Engineer: What surface does this minibinder cover? The target is a resolvase/invertase-type recombinase catalytic domain-containing protein from Lactobacillales.

Target sequence: MKTCVGYVRYSVDVPHMIEKQKEILVERASQLQLELLAIYCEVIGDTQPIQDRSEMAKAIKYIENVHADYLLVTNANRVTRSDLGVAFFEETILKPLGAELLVCNEANFIIETPIE

Starting binder: QSLAWYAAQIARFVPGNSPLGRRLVQLFALGVADRRNRQEHLRQLREIARTSPELREAARLAVRIVAAVDRWERAEDAREGRPPQQ

Modelled complex:
Amino acid sequence: MKTCVGYVRYSVDVPHMIEKQKEILVERASQLQLELLAIYCEVIGDTQPIQDRSEMAKAIKYIENVHADYLLVTNANRVTRSDLGVAFFEETILKPLGAELLVCNEANFIIETPIE
Amino acid sequence: QSLAWYAAQIARFVPGNSPLGRRLVQLFALGVADRRNRQEHLRQLREIARTSPELREAARLAVRIVAAVDRWERAEDAREGRPPQQ
């Protein structure tokens, strides 16, 4: 069974929106038969550089330590607001660790169909 | 972050400062920005990966990122009902 680590980001500290994102991650991990190992949450804007995000750094370190297969987010803009930025993050940070980005809310470049 | 910023980050993966290494970074930036000629820019990046051992990993990284940008743009076009660009 493959594993994942969740990451939740919101620009404003609104607890029910943060909890809603967590619920989406839990449901999607279950649908894809992934073991969700942890969820990291932070309140920070989507224009802030990824290297300045303390909870993202913890999530990445945890992925490295436990060899998790996926970083799971509700949509790509939890990571950053541009397609180039998301591609760069996945290719230069996640893939060297043996991990990939997995996006819940739409057809995902990373997963085209459920795994059978 | 701007395209110039990401091109600078790619340059950090390029060993040395050879003309071919600088060309690699230029092809990355063109591949991202120039959708019309992207496939030719990708072809040239792949050629660098095939023929230059010292630049191979940087060229492969550039190819993967440019190809990912292309896939996202084409997926977005399909969702919006726009025909694929010739």

Analyst: It covers mainly a helical stretch of the target, where hydrophobic L84, A87 and F88 lie among acidic D83, E90 and E91, with E106 on a nearby loop. All structures and outcomes here are computed predictions, plausible but unverified by measurement. Each trial is compared with the baseline, the best design so far.

Engineer: Estimate whether Y6V, in the binder's first helix, improves, impairs or maintains binding.

Analyst: It likely impairs binding severely. Y6 rests against target L84, G85 and F88, and with valine there is no reliable bound arrangement. Valine is probably too short to replace the ring across that patch.

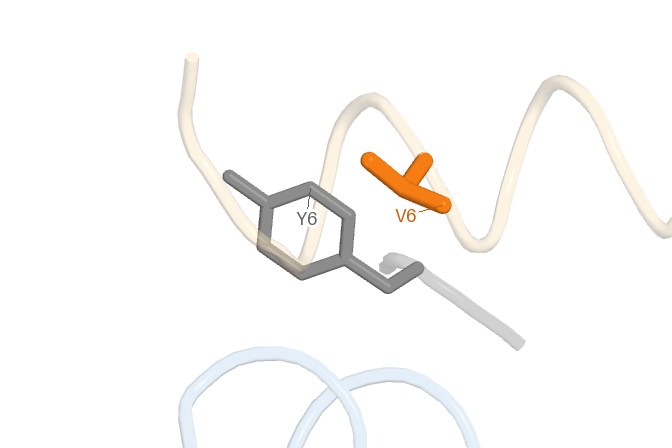
Y6V, with the old binder laid onto the new pose, the old side chain gray and the new orange; target residues, blue in close-ups, are too distant to appear. Only one of the repeated predictions is pictured each time, with dashes for its possible hydrogen bonds; only those that persist from model to model count as bonds in the text.

Engineer: Tell me whether R79H, in helix 4, leaves binding better or worse.

Analyst: Neither; predicted binding is about equal, so the baseline stays. The salt bridge to target E106 disappears, and binder E76 comes near the like-charged target D83. That bridge seems to contribute little.

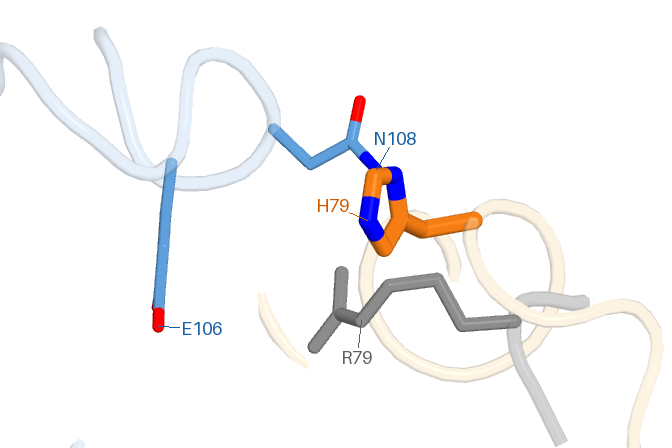
R79H, with target E106 and N108.

Engineer: Imagine the baseline with only I10L+A68K, in helices 1 and 4. How would its affinity compare?

Analyst: Predicted affinity is much higher, and this becomes the baseline. L10 touches target F88 as isoleucine does. Where alanine only grazes target A87, K68 lies against A87 and E91 and forms salt bridges with E90 and E91, though it nears the target's positive K95. Binder F28 also gains contact with F88. Charge pairing is a plausible reason, but this trial cannot separate the substitutions.

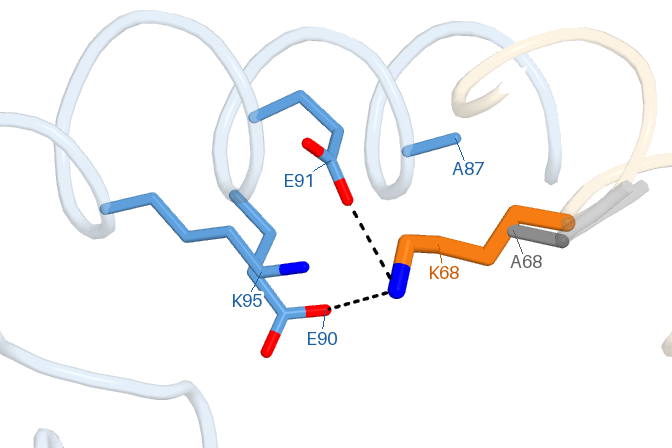
A68K, with target A87, E90, E91 and K95.

Engineer: What is your estimate for Q9F+K68H?

Analyst: It likely impairs binding badly. In the baseline, Q9 in helix 1 contacts target F88 and K68 pairs with target E90 and E91; the variant has no dependable placement. Histidine, shorter and mostly neutral, may not sustain that pairing, though the bulky phenylalanine could also be responsible.

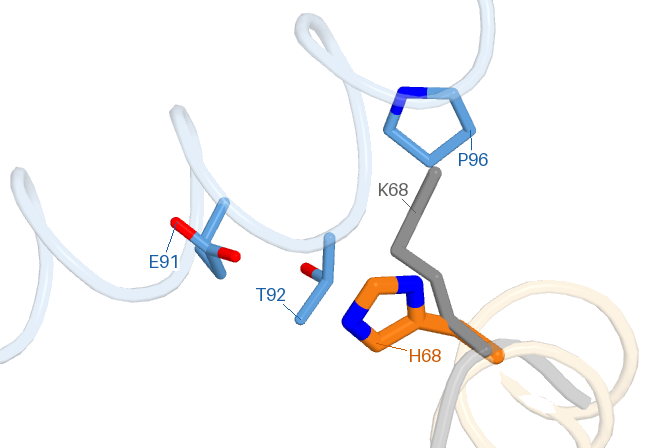
K68H, with the old binder laid onto the new pose, and target E91, T92 and P96.

Engineer: Does Q9V+V69F leave binding better or worse?

Analyst: Far worse, by prediction. Q9 normally meets target F88, and V69 in helix 4 meets target L84, but now the complex is uncertain. Valine may lack glutamine's reach, or phenylalanine may crowd the interface.

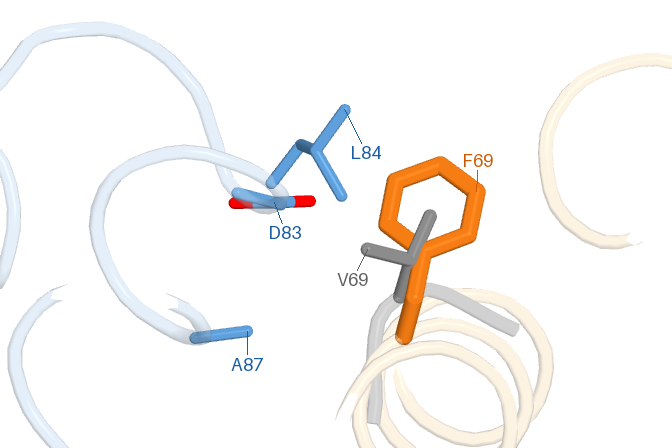
V69F, with target D83, L84 and A87.

Engineer: Suppose only I65G changes, in helix 4. How does affinity compare?

Analyst: It is expected to be much lower. I65 sits against target F88 and E91, and without it no convincing binding mode emerges. Glycine removes the hydrophobic side chain and may also loosen the helix.

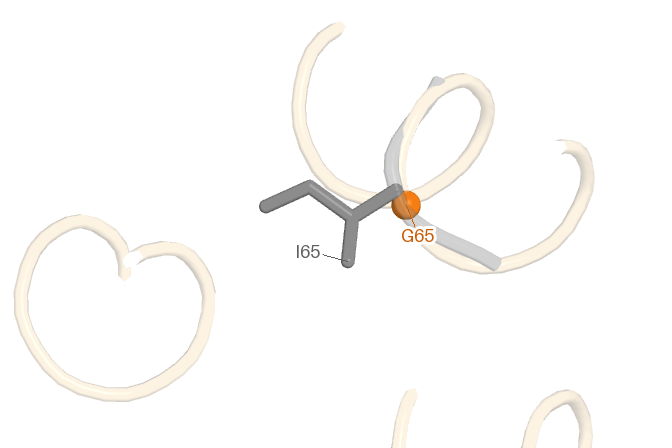
I65G, with the old binder laid onto the new pose and no target residue near enough to draw.

Engineer: Would R79M improve, impair or maintain binding?

Analyst: It likely maintains binding, and R79 stays. In this baseline neither arginine nor methionine holds a steady contact with the target. Together with R79H, that suggests a tolerant position.

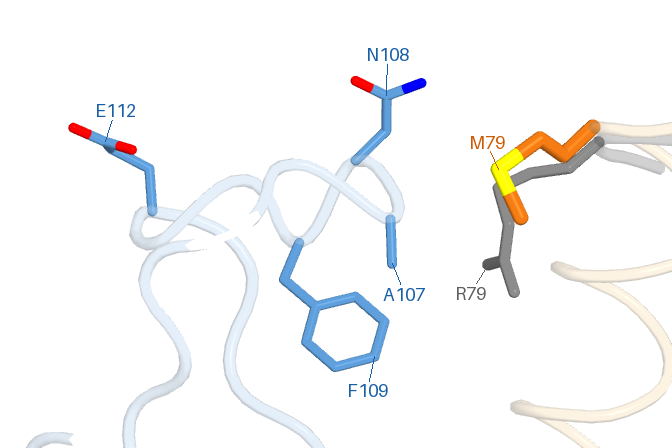
R79M, with target A107, N108, F109 and E112.

Engineer: Is binding better or worse with R64H, in helix 4?

Analyst: It is predicted to be far worse. R64 lies along target E91 and forms a salt bridge with it, whereas the histidine variant cannot be placed reliably. Arginine's length and charge probably outweigh the cost of sitting near target K95.

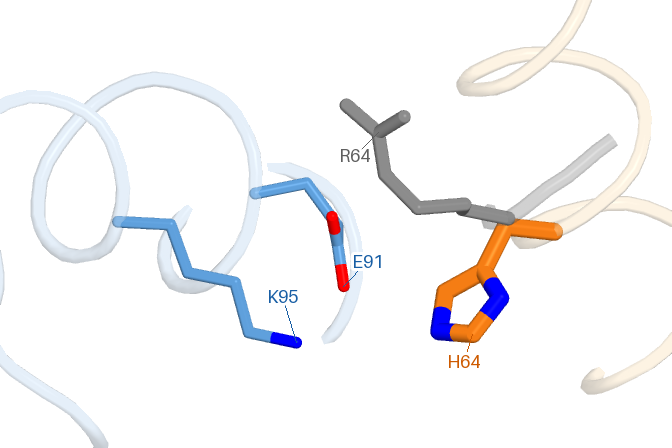
R64H, with target E91 and K95.

Engineer: Picture the baseline with just W5K, in helix 1. What happens to affinity?

Analyst: Modelled affinity falls sharply. W5 only brushes target Q51, and lysine makes no lasting contact, so direct contacts do not explain the drop. Elsewhere, binder L10 loses target F88 and binder V69 loses target L84. The tryptophan may help hold the binder in shape.

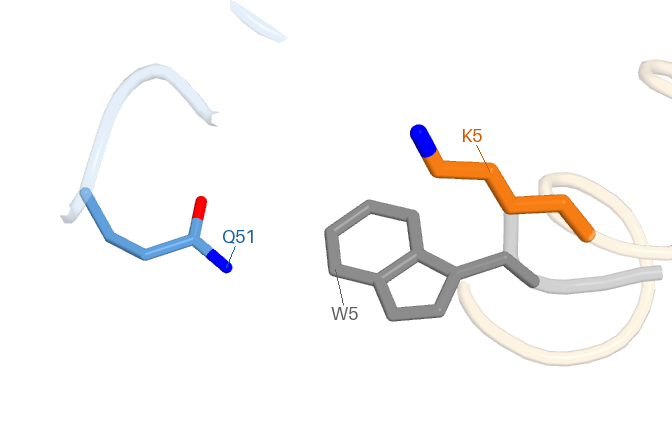
W5K, with target Q51.

Engineer: Estimate the effect of K68V.

Analyst: It likely impairs binding greatly. Lysine reaches target E90 and E91, while valine leaves the bound arrangement in doubt. With L10 unchanged, this shows that position 68 matters in itself. Valine is short, uncharged and poorly suited to helices, and any of these may contribute.

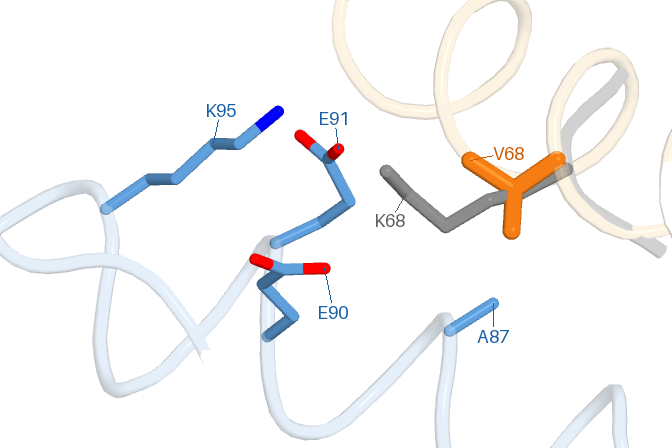
K68V, with target A87, E90, E91 and K95.

Engineer: Tell me whether E76R, in helix 4, makes binding better or worse.

Analyst: Better, as computed, and it joins the baseline. Glutamate has no stable partner on the target, whereas arginine forms a salt bridge with target D83. Reversing the charge appears to suit this acidic edge.

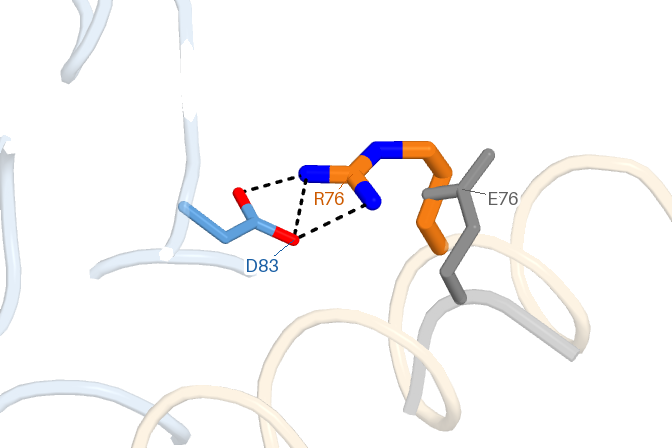
E76R, with target D83.

Engineer: Imagine a version differing only by L61N, in helix 4. How does its affinity compare?

Analyst: Predicted affinity is lower. Leucine nestles against target E91 and T92, which asparagine only skims, and binder R64 loses its salt bridge to E91. The nonpolar side chain may both cover the surface and support its neighbor's pairing.

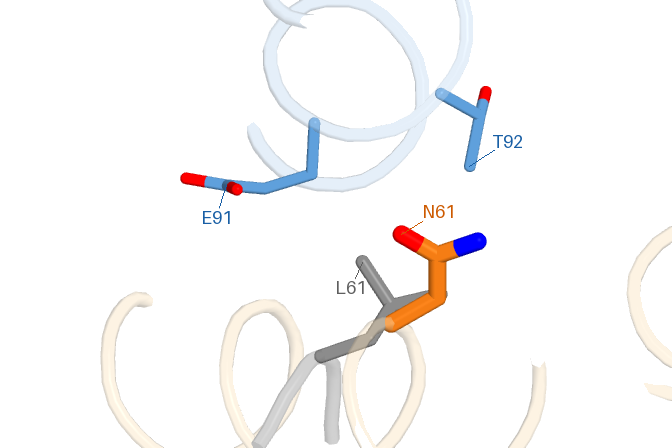
L61N, with target E91 and T92.

Engineer: Does R76M improve, impair or maintain binding?

Analyst: It likely impairs binding. The salt bridge to target D83 goes, and methionine finds no steady contact in its place. Since methionine is long but neutral, and glutamate also trails arginine, positive charge is probably what helps here.

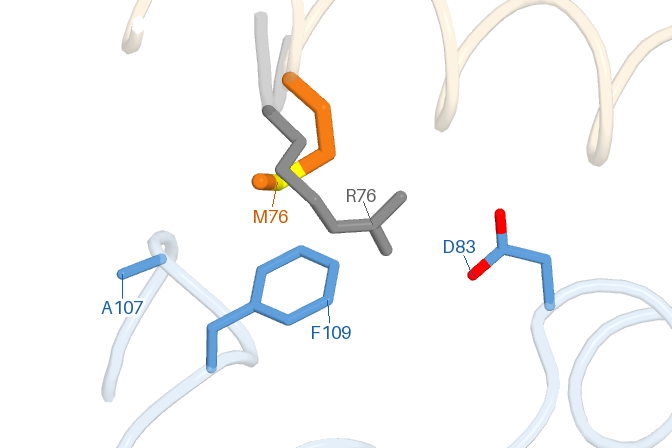
R76M, with target D83, A107 and F109.

Engineer: Does W72R, in helix 4, leave binding better or worse?

Analyst: Better, in the prediction, and it is carried forward. Tryptophan covers target D83, V86 and A87. Arginine keeps the D83 contact and forms salt bridges with target E90 and E106, while binder K68 is no longer close to target K95. Matching these acids seems worth more than the ring's packing.

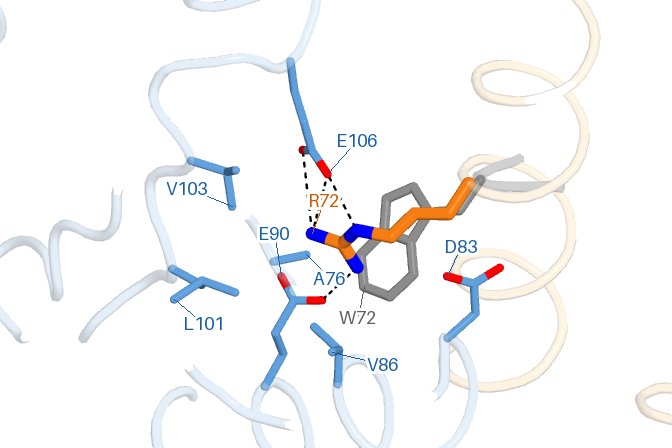
W72R, with target residues including D83, V86, E90 and E106.

Engineer: Suppose the only difference is K68G. How would affinity compare?

Analyst: It is expected to be lower. Glycine gives up the packing and salt bridges at target E90 and E91 and scarcely reaches A87. Binder R72 gains contact with target V86, apparently too little to compensate. As with valine, losing the long, charged side chain is a likely cause.

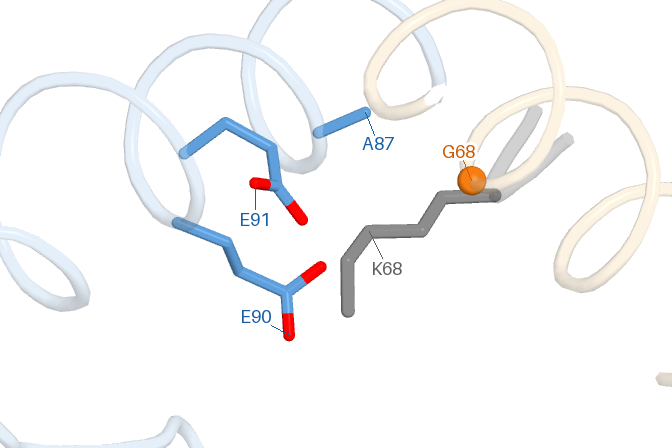
K68G, with target A87, E90 and E91.

Engineer: Estimate whether V69Y improves, impairs or maintains binding.

Analyst: It likely impairs binding. Both side chains contact target D83 and L84; meanwhile binder R72 gains target V86, and binder E73 is no longer near the like-charged D83. These contacts do not explain the decline, though tyrosine may be too bulky.

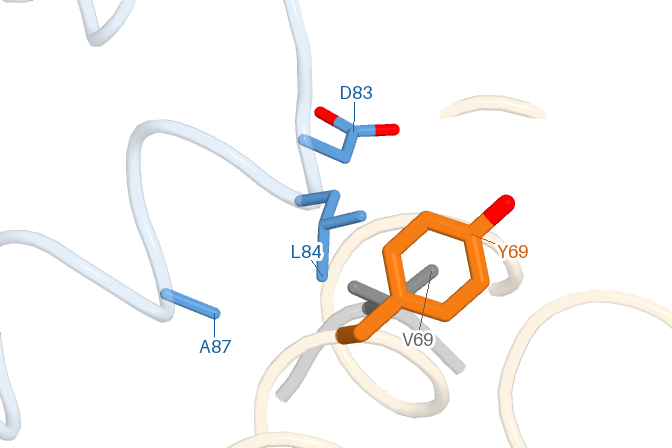
V69Y, with target D83, L84 and A87.

Engineer: Which design comes out best overall?

Analyst: The one carrying I10L+A68K+W72R+E76R, which has a confidently modelled interface and is predicted to bind far better than the start.

Its sequence: QSLAWYAAQLARFVPGNSPLGRRLVQLFALGVADRRNRQEHLRQLREIARTSPELREAARLAVRIVAKVDRRERARDAREGRPPQQ

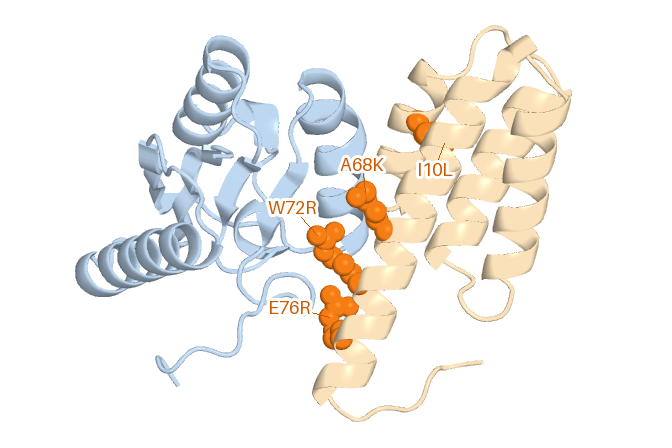
The final complex, with the target pale blue, the binder pale orange and the side chains that differ from the start as orange spheres.

Engineer: What does this target want from a binder?

Analyst: The predictions favor a largely hydrophobic center flanked by long, positive side chains. Binder Y6, Q9, L10, F13, F28 and I65 gather around target F88; binder Y6, V32 and V69 cover target L84; and binder L61 rests on target E91 and T92. Along helix 4, R64 pairs with target E91, K68 with target E90 and E91, R72 with target E90 and E106, and R76 with target D83.

On the binder, the predictions disfavor shrinking Y6 or I65, making L61 polar, or removing the positive charge at 64, 68 or 76. They also favor valine over a large ring at 69, and tryptophan over lysine at 5 despite its slight contact. Position 79 appears to accept arginine, histidine or methionine about equally.